Researcher: An exposed phenylalanine marks this site on a bacterial Ubiquitin Mut7-C domain-containing protein.

The target is: MKLTVKCFATLMPLTPPGGSLEFHGTDVCDLLRQLSIPESEARIIFVNGIGVEKDALLHDGDRVGIFPPVGGG

The starting nanobody is: QVQLVESGGGLVQAGDSLRLSCAASGRTSSILIMAWFRQAPGKEREFVAAILPAYGATYYADSVRGRFTISKDNAKNTVNLRMNSLKSEDTAIYYCAANVGTRLGNIADENFYDYWGQGTQVTVSS

Predicted complex (target, then binder):
């Protein structure tokens, strides 16, 4: 399936070239693995403007935003 | 604690531009997402635009994409909505809203937001 992916802040360098990715997994966890993003670095995940858990299924044409933790307490 | 105060509403002619501002006060460090909604007479409140201020990520309703721009003011806890090419259909009360914490949900769903301003009227005449 084909996804549009954008990583933000410290994860920005891991954004697929051109923002497009040929994805062969099933869920967000698989996507993070394919992008070499540790699960602890993916604080917030939006799919088509909807915040999801890492076990959410992905579908062809989905737009995924991946946001790292910001600030420490 | 979070208080939101909208400003910048008014009466304009079709084709004009207008800039709305939303000033946040209180425990503003907890704000994850700030958004604009609007409600026209006799209609349900609808999503307009949202921003994740710490990241700069923005989202827009299809009806306003390309005409409206949401942005943050770095010097103040303020989010702006610049509205270009206004139409009579944009006439509504515009509300600022904020989601705090890491709650999951649909960014376009009004129930996703924890705090709301009082609203500012925008009227676009032909």

Modeller: Every structure and binding effect here is computed, not measured. Numbering runs sequentially along each chain, without an antibody scheme.

Researcher: The first round makes N106E and I107V in the binder's CDR3 loop. Asn106 touches target Ile50; Ile107 touches target Phe46 and Gly49, sharing a backbone hydrogen bond with the latter. Do these replacements leave binding intact?

Modeller: No, predicted binding suffers. No reliable pose emerges, and neither replacement can be singled out.

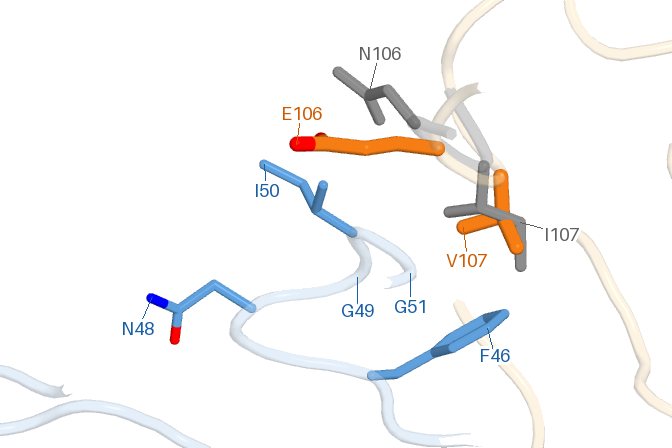
I107V and N106E overlaid on the earlier pose near target Phe46 and Ile50, with old side chains gray, new ones orange and target residues blue. In every panel, a dashed line is a polar contact in that particular model; the text counts only contacts that most of the models share.

Researcher: Binder Asn99 and Thr102 lack steady contacts, while Asn106 meets target Ile50. Does the N99G, T102K, N106D variant hold on more tightly?

Modeller: Seemingly not; its modelled grip loosens and its placement is uncertain. Both rounds put an acid at 106, but never alone.

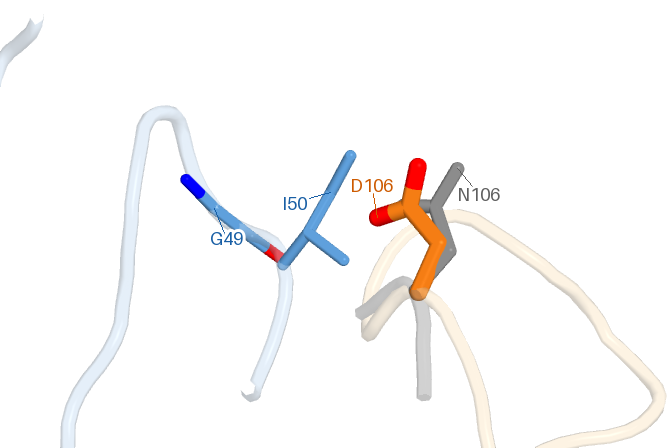
N106D overlaid on the earlier pose near target Gly49 and Ile50.

Researcher: Tyr55, in CDR2, contacts target Phe8, Phe67, Pro68 and Val70 and hydrogen-bonds to Pro68's backbone. Could Y55W cost some grip?

Modeller: Yes, the predicted grip loosens, with no dependable pose. Tryptophan is bulkier and lacks the hydroxyl that probably anchors tyrosine.

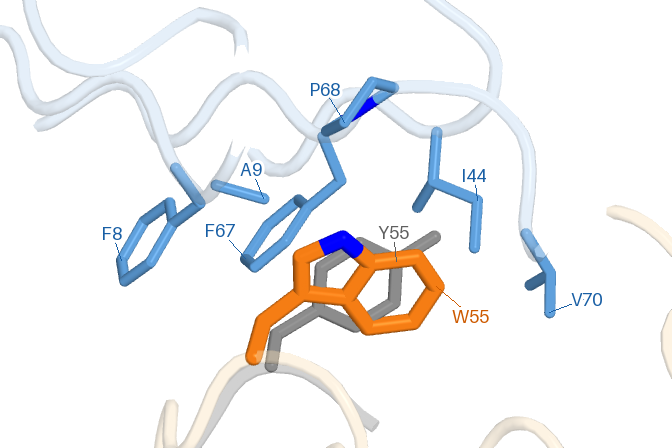
Y55W near target Phe8, Phe67 and Pro68.

Researcher: T102F changes a residue without steady contacts, and I107L one against target Phe46 and Gly49. If built, would this variant beat the start?

Modeller: Most likely, by a large predicted margin; it becomes the working design. Leu107 keeps those contacts and the backbone bond, while Phe102 finds no steady partner. Binder Arg103 reaches target Ile44, close to like-charged Arg43, and binder Tyr59 leaves target Phe46. These contacts don't explain so large a gain.

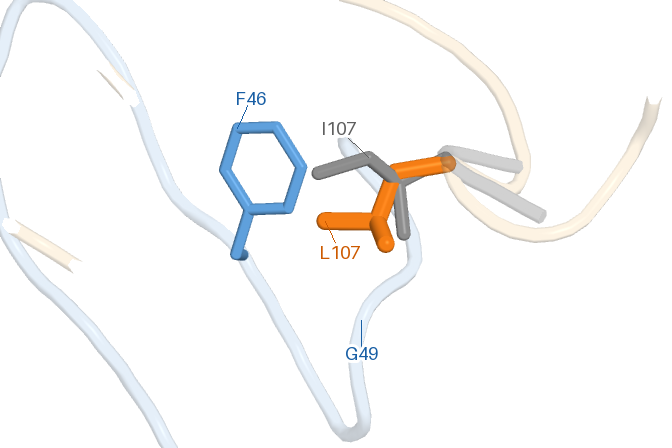
I107L near target Phe46 and Gly49.

Researcher: Binder Tyr55 now also touches target Ile44, while binder Tyr59 and Leu107 both meet target Gly49. Do Y55E, Y59N and L107M leave binding intact?

Modeller: No, computed binding is badly impaired and the pose unresolved. Losing two rings and bringing charge to a nonpolar patch may be responsible.

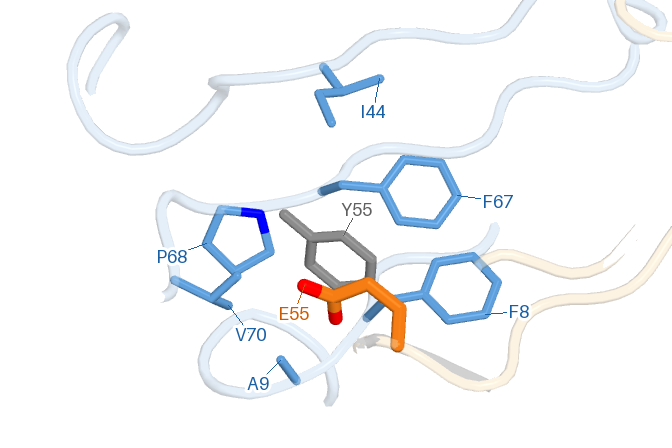
Y55E overlaid on the earlier pose near target Phe8 and Phe67.

Researcher: Leu52, in CDR2, rests against target Phe67. Does L52I hold on more tightly?

Modeller: Seemingly not; the predicted grip loosens sharply, leaving no trustworthy pose. The residues are isomers, so branching nearer the backbone probably fits poorly.

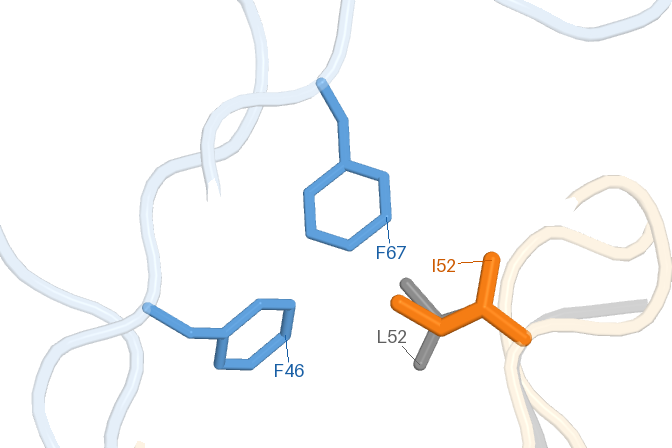
L52I near target Phe46 and Phe67.

Researcher: In CDR3, Leu104 touches target Val52 and Glu53, Asn106 touches target Ile50, and Phe112 has no steady partner. Could L104V, N106P and F112Y cost some grip?

Modeller: No, the modelled grip tightens, and all three are kept. Val104 retains its partners, Pro106 grazes target Gly49 and Ile50, and Tyr112 brushes target Phe46. Binder Phe102 now settles on target Ile44, Phe46 and Gly51. Binder Tyr55 and Arg103 leave target Ile44, and the two arginines separate. Better packing and less repulsion may both help.

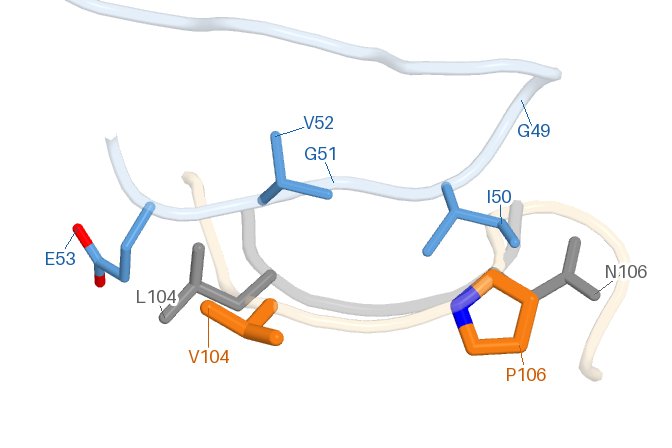
L104V and N106P near target Ile50, Val52 and Glu53.

Researcher: Leu32, in CDR1, lies against target Ile44. Would an L32Y variant beat the working design?

Modeller: Probably not; it is predicted to fall far short. Tyr32 still meets target Ile44, so the contacts don't explain the loss.

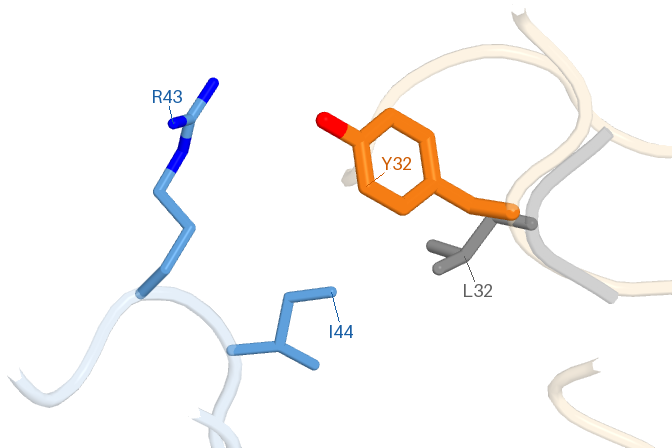
L32Y near target Arg43 and Ile44.

Researcher: L32K alters that same contact, and G105R replaces a glycine bonded backbone to backbone with target Gly51. Is binding left intact?

Modeller: No, predicted binding drops steeply. Arg105 keeps the bond, but Lys32 loses target Ile44 and binder Val104 loses target Val52. Those nonpolar losses may outweigh added contacts with target Phe46, Ile50 and Val70.

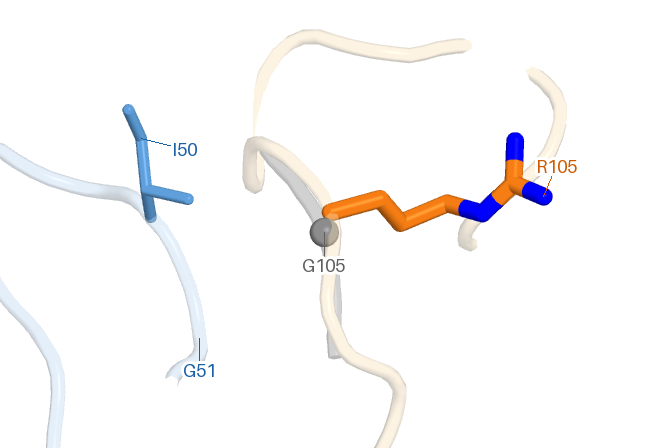
G105R near target Ile50 and Gly51.

Researcher: L52H, Y59I and G105Q change the partners of target Phe67, Gly49 and Gly51, respectively. Does this variant hold on more tightly?

Modeller: Seemingly not; its computed grip is far looser and its pose unclear. Polar histidine may suit target Phe67 poorly, though it isn't tested alone.

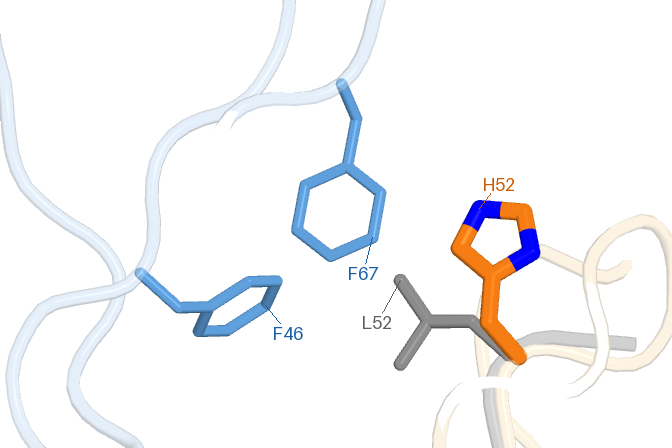
L52H overlaid on the earlier pose near target Phe46 and Phe67.

Researcher: Binder Leu32 and Phe102 share target Ile44, with the ring also covering target Phe46 and Gly51. Could L32I with F102L cost some grip?

Modeller: Yes, the predicted grip loosens. Ile32 only skims target Ile44, which is now Leu102's sole partner and also meets binder Tyr55. Reduced coverage is the likely cause.

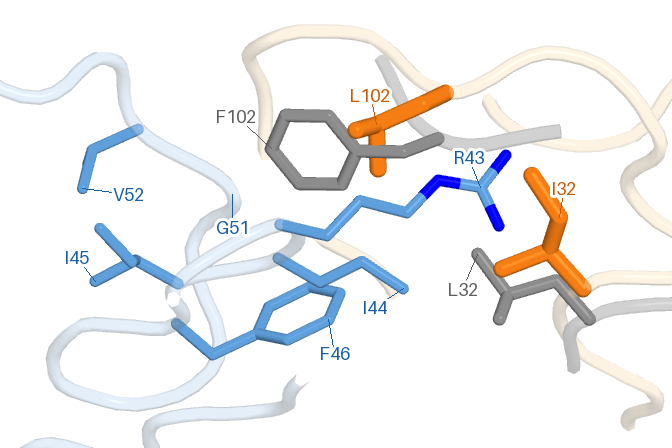
F102L and L32I near target Ile44, Phe46 and Gly51.

Researcher: Binder Ile33 grazes target Phe46, Tyr55 fills the patch around target Phe8 and Pro68, and Leu107 meets target Phe46 and Gly49. If built, would an I33V, Y55R, L107R variant beat the working design?

Modeller: Probably not; it falls far short in the predictions, without a settled pose. Two positive charges probably sit badly on these nonpolar surfaces.

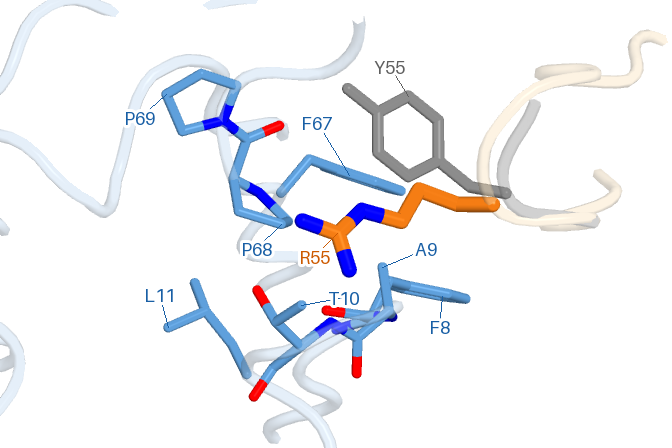
Y55R overlaid on the earlier pose near target Phe8, Phe67 and Pro68.

Researcher: Asn99, in CDR3, makes no steady target contact. Does N99R leave binding intact?

Modeller: Yes, and predicted binding improves, so it is carried forward. Arg99 has no steady contact either, leaving the gain unexplained, perhaps an effect on loop shape.

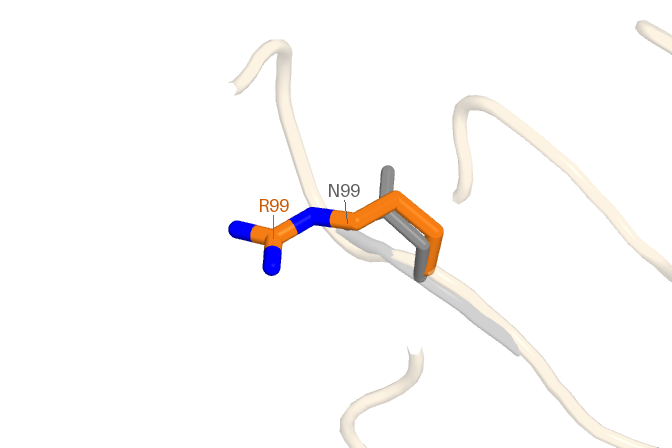
N99R, with no target residue near enough to be drawn.

Researcher: Binder Phe102 now spans target Ile44, Phe46, Gly51 and Val52. Does a variant with F102L alone hold on more tightly?

Modeller: Seemingly not; its modelled grip loosens. Leu102 keeps only target Ile44, which binder Tyr55 also reaches. The flat ring apparently covers surface that leucine cannot.

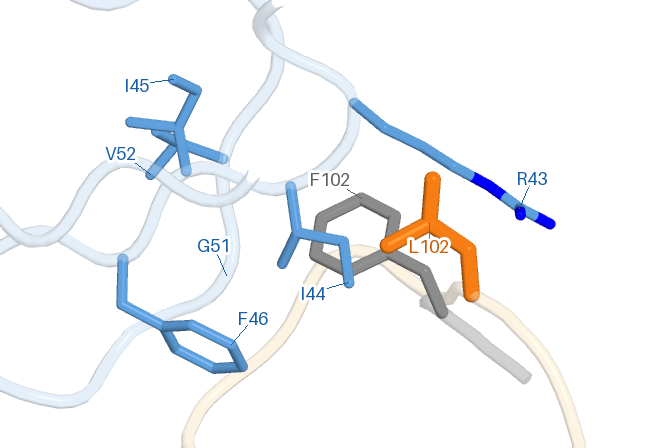
F102L near target Ile44, Phe46, Gly51 and Val52.

Researcher: Binder Tyr59 touches target Gly49, and Pro106 skims target Gly49 and Ile50. Could Y59W and P106D, together with F102L, cost some grip?

Modeller: Yes, the computed grip loosens. Trp59 moves onto target Phe46 and Phe67, Asp106 meets target Ile50, and binder Leu52 takes over from Ile33 against target Phe46. Leu102 again reaches only target Ile44, a loss the new contacts probably don't offset.

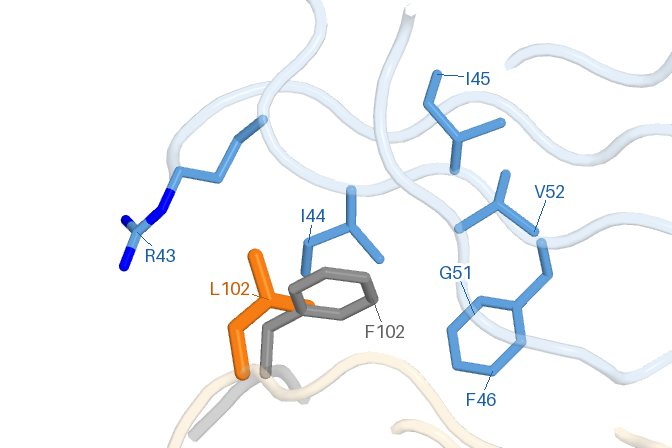
F102L near target Ile44, Phe46 and Val52.

Researcher: Y59I changes that same partner of target Gly49, and V104A a residue against target Val52 and Glu53. Would this variant beat the working design?

Modeller: Probably not; predicted binding is far weaker. Ile59 has no steady contact, and Ala104 merely brushes target Gly51, Val52 and Glu53. Both side chains may be too short.

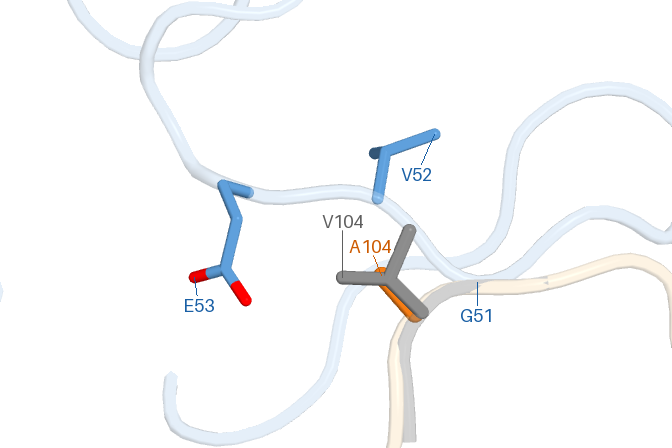
V104A near target Gly51, Val52 and Glu53.

Researcher: Binder Leu52 rests on target Phe67, Gly105 bonds to target Gly51, and Tyr112 grazes target Phe46. Do L52G, G105A and Y112I leave binding intact?

Modeller: No, modelled binding suffers greatly, and no clear pose forms. Removing the side chain at 52 plausibly uncovers target Phe67, though any of the three could contribute.

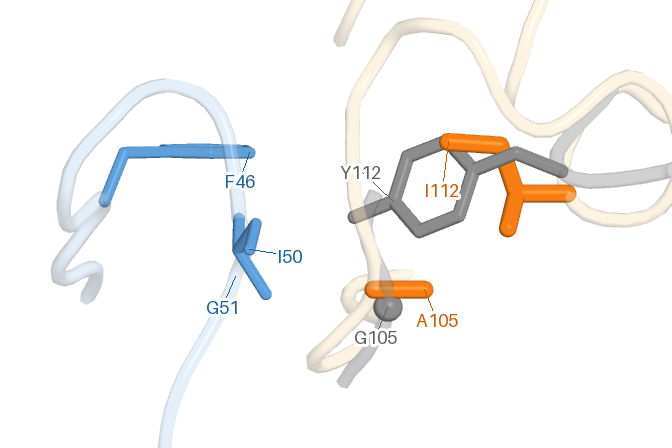
G105A and Y112I overlaid on the earlier pose near target Phe46, Ile50 and Gly51.

Researcher: Binder Ala54 skims target Val70, while Phe102 and Leu107 share target Phe46. Does the A54I, F102I, L107P variant hold on more tightly?

Modeller: Seemingly not; its predicted grip is far looser and its placement doubtful. Proline lacks a backbone amide hydrogen and may break the bond to target Gly49; losing the ring probably hurts too.

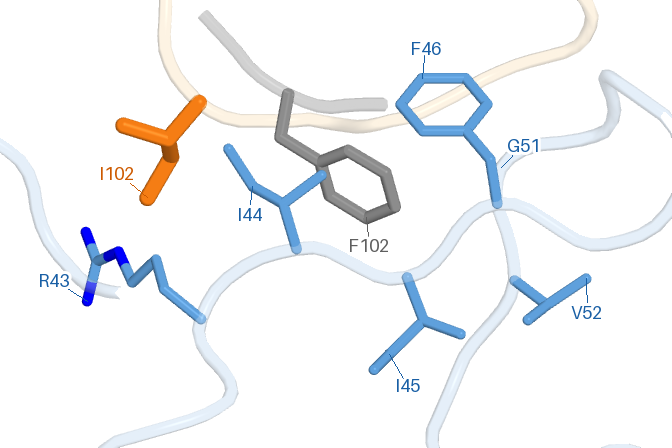
F102I overlaid on the earlier pose near target Ile44, Phe46 and Gly51.

Researcher: Binder Tyr55 now touches target Phe8, Ala9, Phe67, Pro68 and Val70, still bonding to Pro68's backbone. Could Y55L cost some grip?

Modeller: Yes, the computed grip loosens greatly, with no reliable pose. Leucine has neither ring nor hydroxyl, so being nonpolar seems insufficient here.

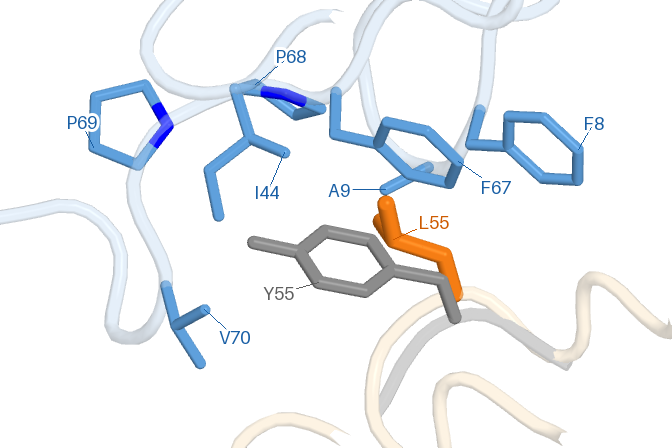
Y55L overlaid on the earlier pose near target Phe8, Phe67, Pro68 and Val70.

Researcher: Which design comes out best overall?

Modeller: The one carrying N99R, T102F, L104V, N106P, I107L and F112Y, predicted to bind far better than the start, with a confidently modelled interface.

Its sequence is: QVQLVESGGGLVQAGDSLRLSCAASGRTSSILIMAWFRQAPGKEREFVAAILPAYGATYYADSVRGRFTISKDNAKNTVNLRMNSLKSEDTAIYYCAARVGFRVGPLADENYYDYWGQGTQVTVSS

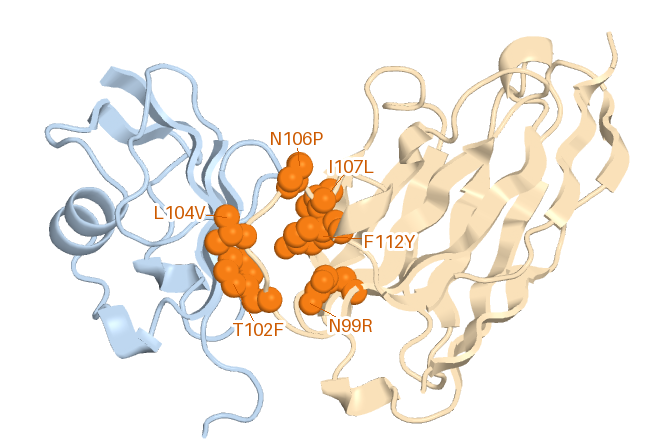
The final complex, target pale blue and binder pale orange, with side chains that differ from the start as orange spheres.

Researcher: What does this target want from a binder?

Modeller: The predictions favor closely fitted nonpolar side chains. In CDR2, that means tyrosine at 55, covering target Phe8 and Phe67 and bonding to Pro68's backbone, with Leu52 and Ala57 alongside and Tyr59 on target Gly49. In CDR1, Leu32 and Ile33 meet target Ile44 and Phe46.

In CDR3, they favor phenylalanine at 102 across target Ile44 and Phe46, plus backbone bonds from Gly105 and Leu107 to target Gly51 and Gly49. Arg99 helps without steady contact, while binder Val104, Pro106, Leu107 and Tyr112 arrive only in combinations, so their separate worth is unknown.

They disfavor replacing binder Tyr55, Leu52 or Leu32, even with similar residues, and losing the ring at 102. Less certainly, since those replacements come in groups, they also disfavor charge at 32, 55 or 107 and smaller side chains at 59 or 104.